# Nanobody designs against a VapC family toxin

The target is a type II toxin-antitoxin system VapC family toxin from Bacteroidota.

Target sequence: MSGNKLLVDTNILIYFLKGESTVVEFLKDKEIFISFITELELLVFPTNNISEETLIKSLIANCRIIQYNEEIKKLTIEIRRNTKVKLPDSIVAATSIFLSIPLVSADKGFSRLKLGNTLIMDLG

Starting nanobody, numbered sequentially along its chain: EVQLLESGGGLVQAGDSLRLSCAASGRTEGIYAMGWFRQAPGKEREFVAAIIVFGGGTYYADSVKGRFTISRDNAKNTVYLQMNSLKPEDTAIYYCAASTRLPLGDVREPSAYDYWGQGTQVTVSS

All structures and outcomes here are a model's predictions, unverified by experiment.

## I31M+Y32M+F54L

In CDR1, binder I31 grazes target L55, while Y32 contacts L55 and hydrogen-bonds to S58. In CDR2, F54 nestles among target I14, L17, K18, F45, E52, L55 and I56. Does I31M+Y32M+F54L compromise binding relative to the starting design?

Prediction: Yes, it compromises it, and the starting design remains the incumbent. No reliable pose emerges. Losing two aromatic rings may matter, but this design cannot separate the replacements.

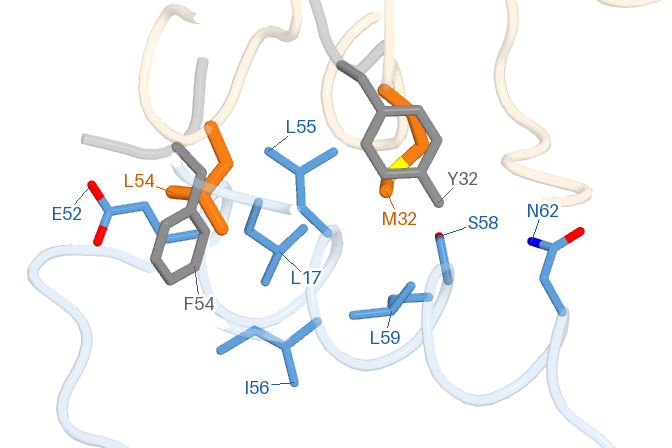
F54L and Y32M near target L17, L55 and S58, with old side chains gray, new ones orange and target residues blue. Dashes in these pictures mark polar contacts in a single prediction; a bond that most other predictions lack is treated as absent in the text.

## L102F

Binder L102, in CDR3, rests against target F16, L59 and N62. Does L102F weaken or strengthen the association?

Prediction: It strengthens it, and L102F is carried forward. Phenylalanine keeps the same partners, probably covering this largely hydrophobic patch more fully.

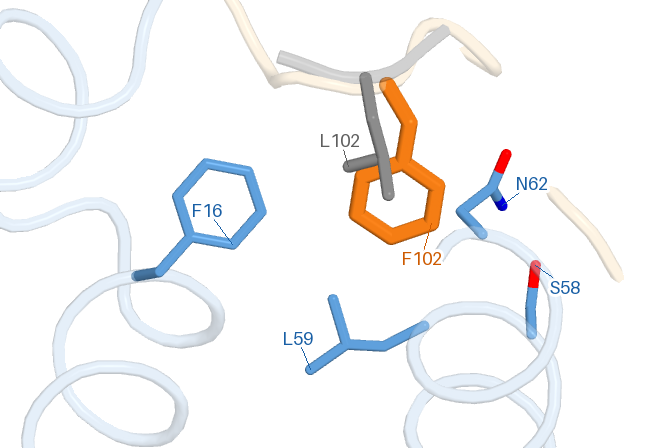
L102F with target F16, S58, L59 and N62.

## D106E

Binder D106, in CDR3, has no steady target contact. Would D106E count as affinity maturation?

Prediction: No, affinity stays about flat, so D106 is kept. Glutamate only brushes target S21, apparently gaining little from its extra reach.

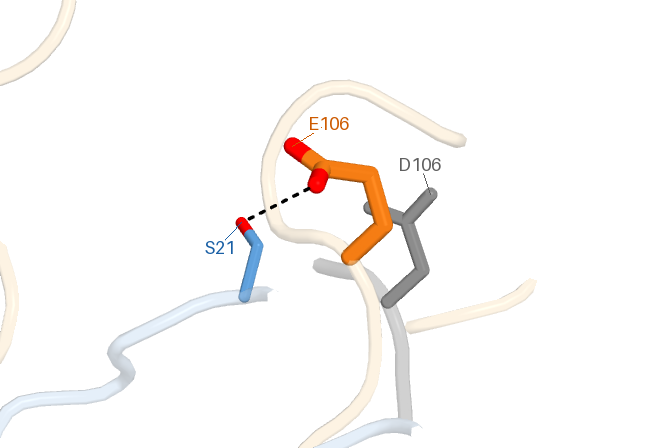
D106E beside target S21.

## G55F

Binder G55, in CDR2, makes a backbone hydrogen bond to target E52. Does G55F give the target a stronger partner than the incumbent?

Prediction: No, a far weaker one, and it is dropped. The model cannot place the binder confidently. A side chain may crowd this close approach or disfavor a backbone shape that glycine allows.

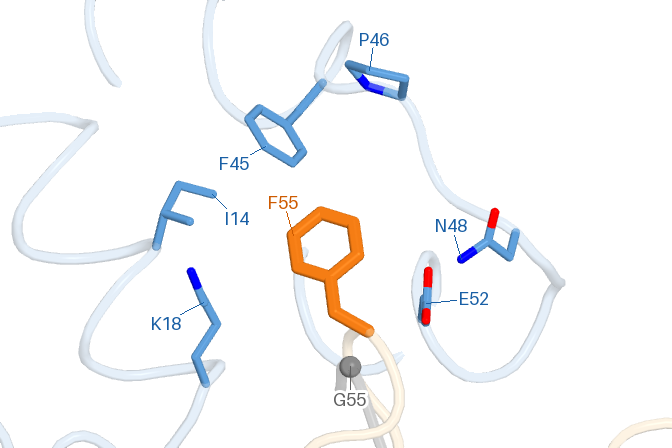
G55F with target I14, K18, F45 and E52.

## G55E

Is binding impaired by G55E, which puts an acid where the binder's backbone bonds to target E52?

Prediction: Yes, it is impaired, and glycine stays. The pose becomes uncertain. Repulsion from target E52 could contribute, but uncharged phenylalanine fares worse, suggesting that losing glycine is itself costly.

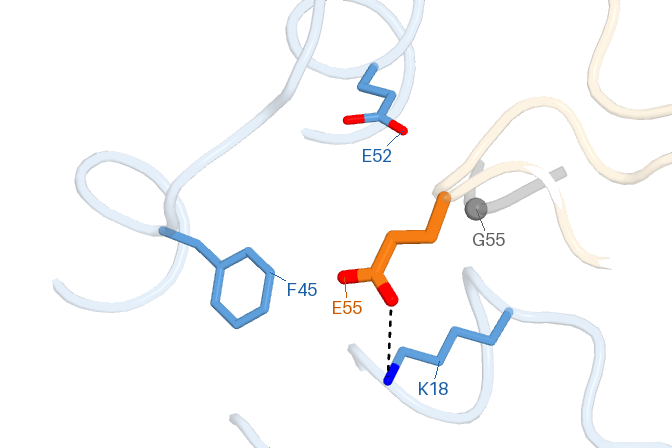
G55E with target K18, F45 and E52.

## F102R

Binder F102 lies against target F16, L59 and N62. Does F102R compromise binding relative to the incumbent?

Prediction: Yes, severely, so F102 remains. No dependable pose is found. A charged group probably suits this greasy surface poorly.

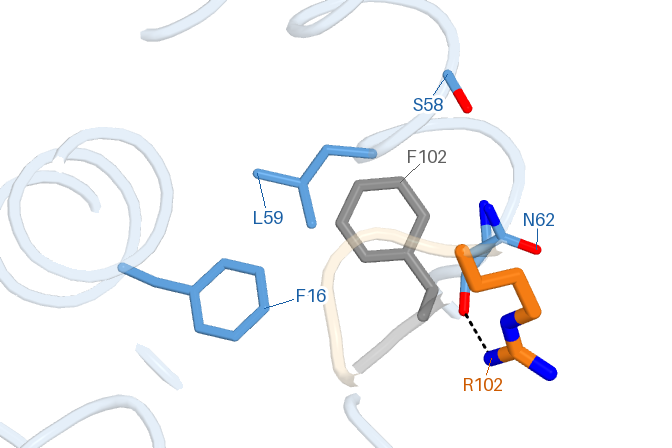
F102R with target F16, S58, L59 and N62.

## F54L

In the incumbent, binder F54 touches target L17, K18, F45, E52 and I56. Does F54L alone weaken or strengthen the association?

Prediction: It weakens it greatly and is discarded. The binder has no settled placement. Leucine is still hydrophobic, so the site seems to need the ring's size or flat shape.

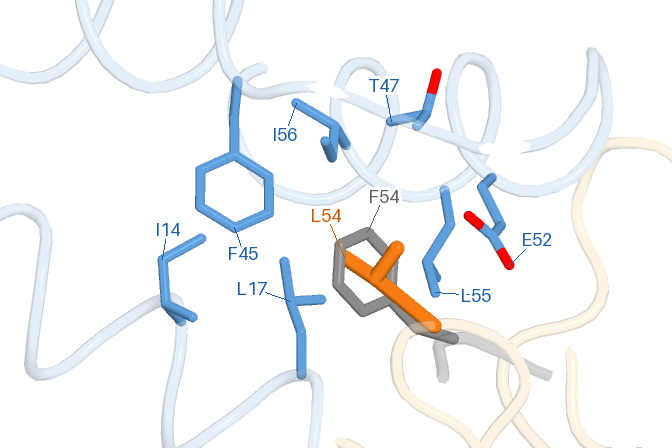
F54L with target I14, L17, F45, E52 and I56.

## V53R

Binder V53, in CDR2, leans on target L55. Would V53R mature affinity?

Prediction: No, it erodes affinity sharply, and valine is retained. The complex cannot be modelled with confidence. A long, charged side chain is probably a poor substitute for a compact one against leucine.

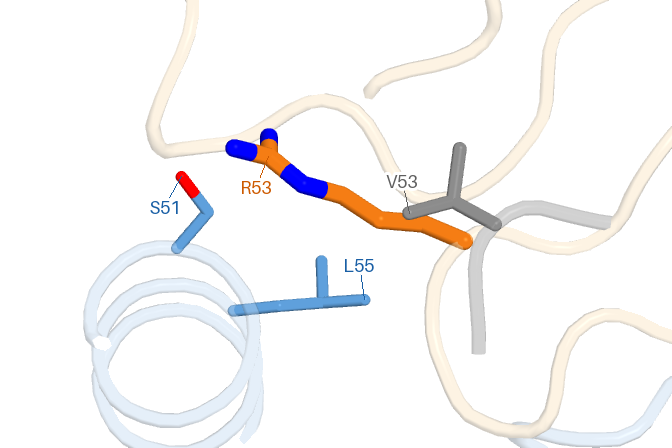
V53R with target S51 and L55.

## G55D

The incumbent's G55 still bonds through its backbone to target E52. Does G55D offer the target a stronger partner?

Prediction: No, a much weaker one, with no trustworthy pose, so G55 stays. Aromatic and acidic replacements both lose here, pointing to a need for glycine's smallness or flexibility.

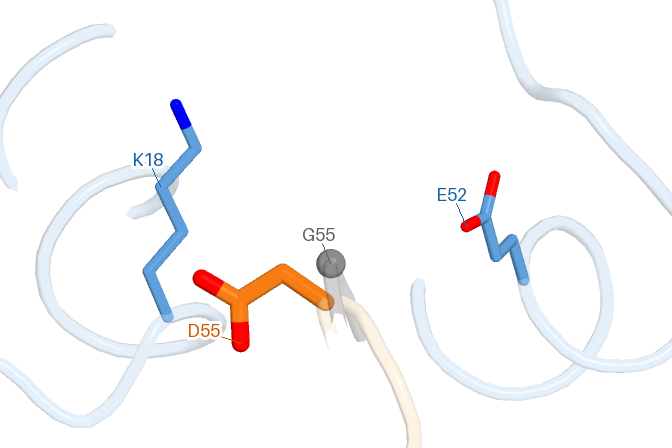
G55D with target K18 and E52.

## E29I

Binder E29, in CDR1, sits against target T54. Is binding impaired by E29I?

Prediction: Yes, it is impaired, and E29 is kept. The pose is left in doubt. The modest original contact does not explain the loss, though this spot may prefer a polar side chain.

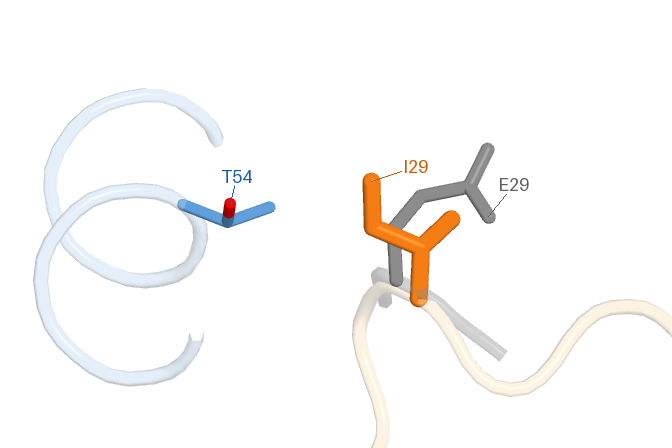
E29I beside target T54.

## G30S+P103W+L104A

Binder G30, in CDR1, skims target L55. In CDR3, P103 contacts target F16 and K28, and L104 contacts F16. Does G30S+P103W+L104A compromise binding relative to the incumbent?

Prediction: No, it is an improvement, and all three are carried forward. W103 settles among target L13, F16, L27, I32, L59 and C63, makes a backbone-to-backbone hydrogen bond with D29, and also bonds to the backbone of N62. Binder S30 grazes target L55 and S58, and A104 grazes K28.

Binder Y32 leaves target L55 and bonds to the backbone of F16, while binder F102 picks up L55. The tryptophan's hydrophobic packing is a plausible cause, but this design does not isolate it.

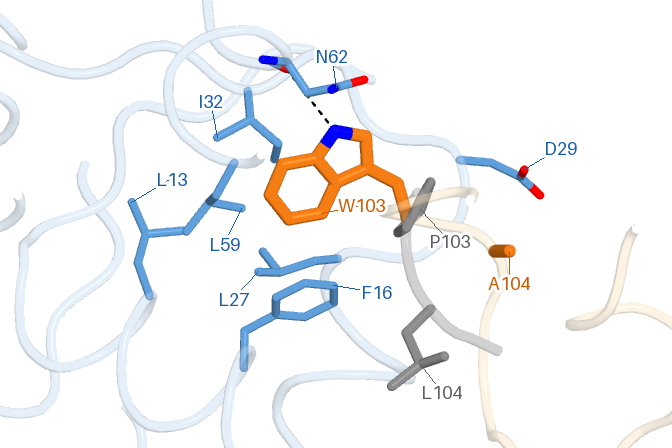
P103W and L104A with target L13, F16, L27, D29, I32, L59 and N62.

## Y32I

Binder Y32 now lies against target F16 and L17, hydrogen-bonding to the backbone of F16. Does Y32I weaken or strengthen the association?

Prediction: It strengthens it, and Y32I joins the incumbent. The isoleucine only skims target L55, which binder F102 stops touching. Binder D106 gains a hydrogen bond to target S21 and contact with E25. Local contacts do not explain the gain; a smaller residue may let the loops settle better.

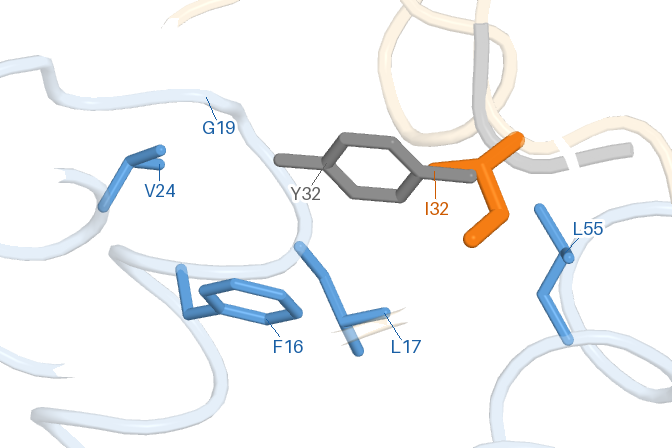
Y32I with target F16, L17, G19, V24 and L55.

## W103P

Binder W103 occupies the pocket lined by target L13, F16, L27, I32, L59 and C63, with hydrogen bonds to D29 and N62. Would the reversion W103P mature affinity?

Prediction: No, it erodes affinity heavily, and W103 stays. No convincing pose remains. Proline is much smaller and has no NH to donate a hydrogen bond. This isolates tryptophan as important to the incumbent.

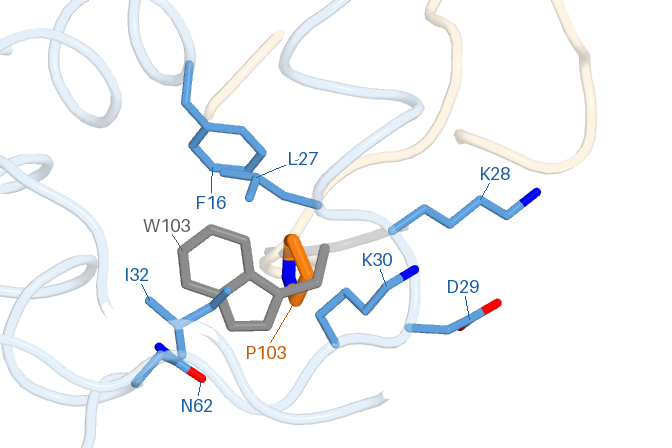
W103P with target F16, L27, K28, D29, I32 and N62.

## R108E

Binder R108, in CDR3, makes only glancing contact with target S21. Does R108E give the target a stronger partner?

Prediction: No, a weaker one, so arginine is retained. Glutamate has no steady target contact. So small a contact change explains little, but added negative charge may be unwelcome near target E20 and E25.

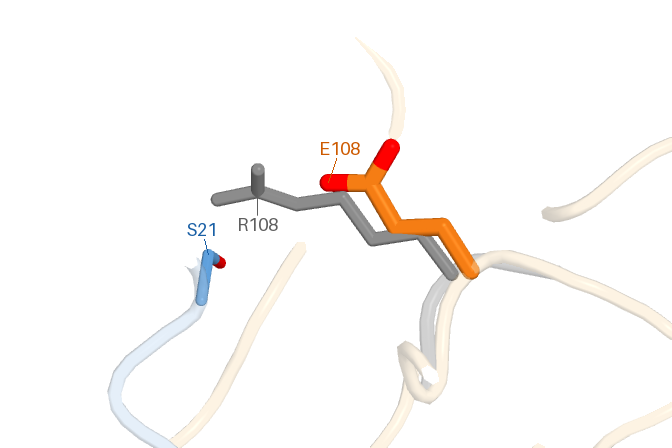
R108E beside target S21.

## F102V

Binder F102 covers target F16, S58, L59 and N62. Is binding impaired by F102V?

Prediction: Yes, badly, and phenylalanine stays. The model finds no secure placement. Valine is probably too short to span the patch, consistent with phenylalanine outdoing leucine.

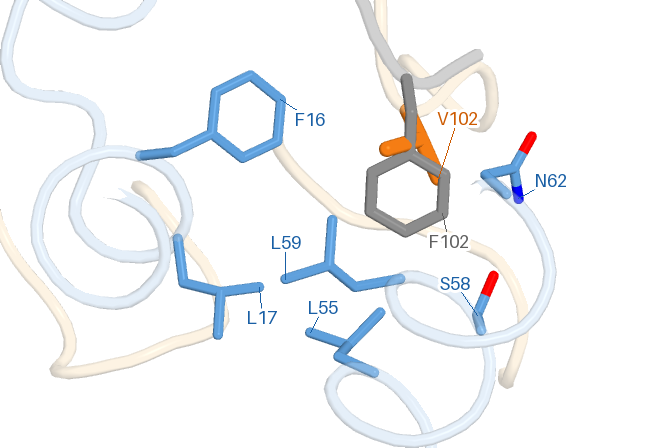
F102V with target F16, S58, L59 and N62.

## I52Y

Binder I52, in CDR2, rests on target K18 and G19. Does I52Y compromise binding relative to the incumbent?

Prediction: No, it improves it and is carried forward. Tyrosine keeps both partners, and its ring may cover this loop edge better. Binder F54 regains target I14, while binder D106 loses its contacts with S21 and E25.

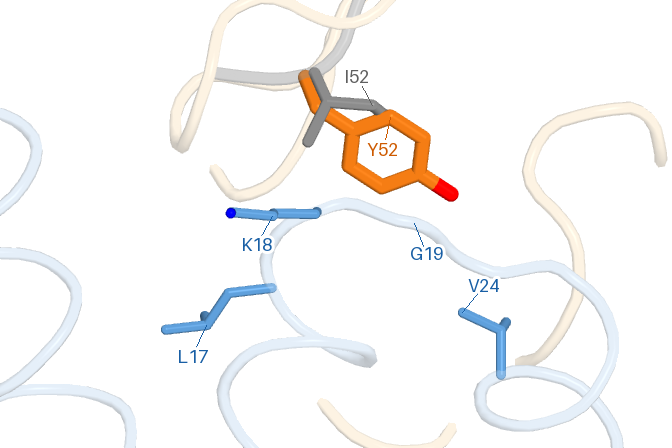
I52Y with target L17, K18, G19 and V24.

## Y52S

Binder Y52 lies across target K18 and G19. Does Y52S weaken or strengthen the association?

Prediction: It weakens it greatly, so Y52 remains. Serine scarcely reaches target L17, K18 and G19, and a new hydrogen bond from binder Y59 to the K18 backbone does not compensate. Tyrosine beating both isoleucine and serine suggests that surface coverage matters here.

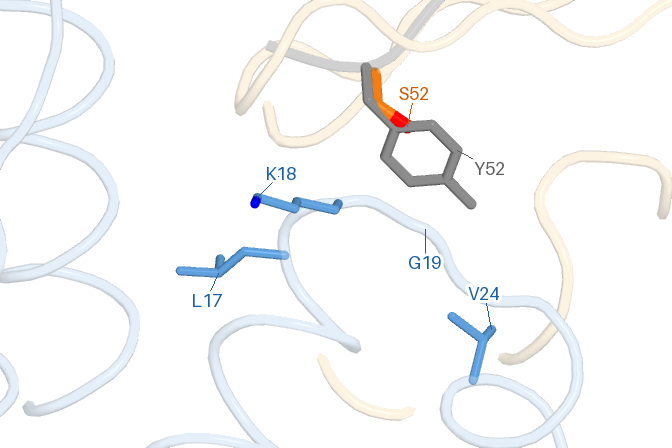
Y52S with target L17, K18, G19 and V24.

## G57R

Binder G57, in CDR2, makes no lasting contact with the target. Would G57R mature affinity?

Prediction: Yes, it matures affinity and is adopted. Arginine hydrogen-bonds to the backbone of target K18 and lies against G19, while binder F54 adds target T47. The long side chain probably helps by reaching a backbone carbonyl from a previously idle position.

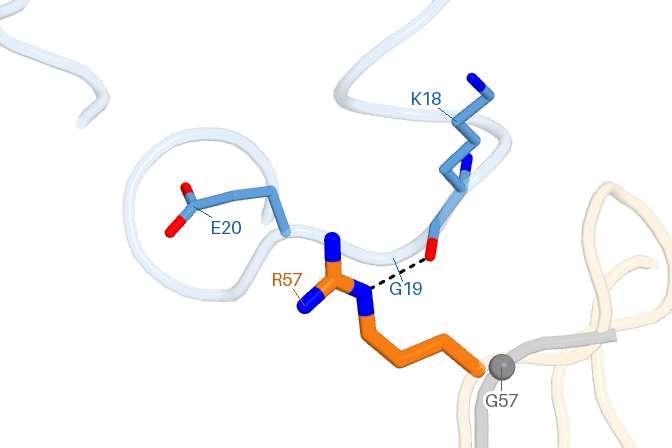
G57R with target K18, G19 and E20.

## The best design

The best design carries G30S+Y32I+I52Y+G57R+L102F+P103W+L104A. It has a confidently modelled interface and is predicted to bind far better than the start.

Final sequence: EVQLLESGGGLVQAGDSLRLSCAASGRTESIIAMGWFRQAPGKEREFVAAIYVFGGRTYYADSVKGRFTISRDNAKNTVYLQMNSLKPEDTAIYYCAASTRFWAGDVREPSAYDYWGQGTQVTVSS

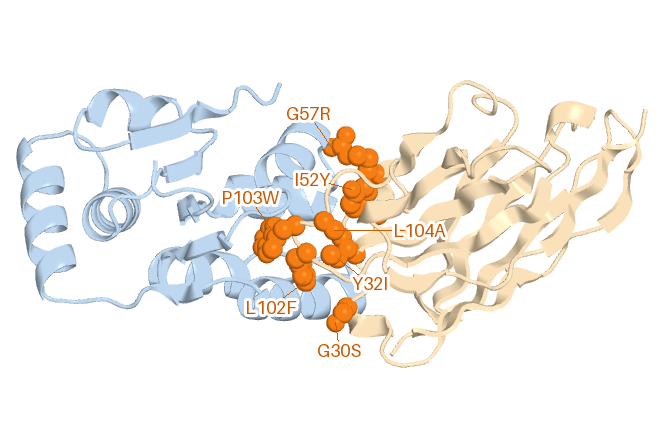
The final complex, with the target pale blue, the binder pale orange and side chains that differ from the start as orange spheres.

## What this target wants from a binder

The predictions favor aromatic anchors on the target's hydrophobic surfaces. Binder F54 fits among target L17, F45 and I56, F102 covers target F16 and L59, and W103 fills the pocket around target L13, L27 and I32 while bonding to the target's backbone.

Around target K18 and G19, they favor a broad ring at binder position 52 and a long hydrogen-bond donor at 57, with binder Y59 also bonding to the backbone of target G19 and S21. Binder V53 and G55 are best kept small, against target L55 and E52 respectively. Isoleucine is preferred to tyrosine at binder position 32 once W103 is present, and E29 and R108 are worth keeping for less clear reasons.

The predictions argue against shrinking the aromatics at binder positions 52, 54, 102 and 103, placing arginine at 53 or 102, reversing the charge at 108, or giving position 55 a bulky or acidic side chain.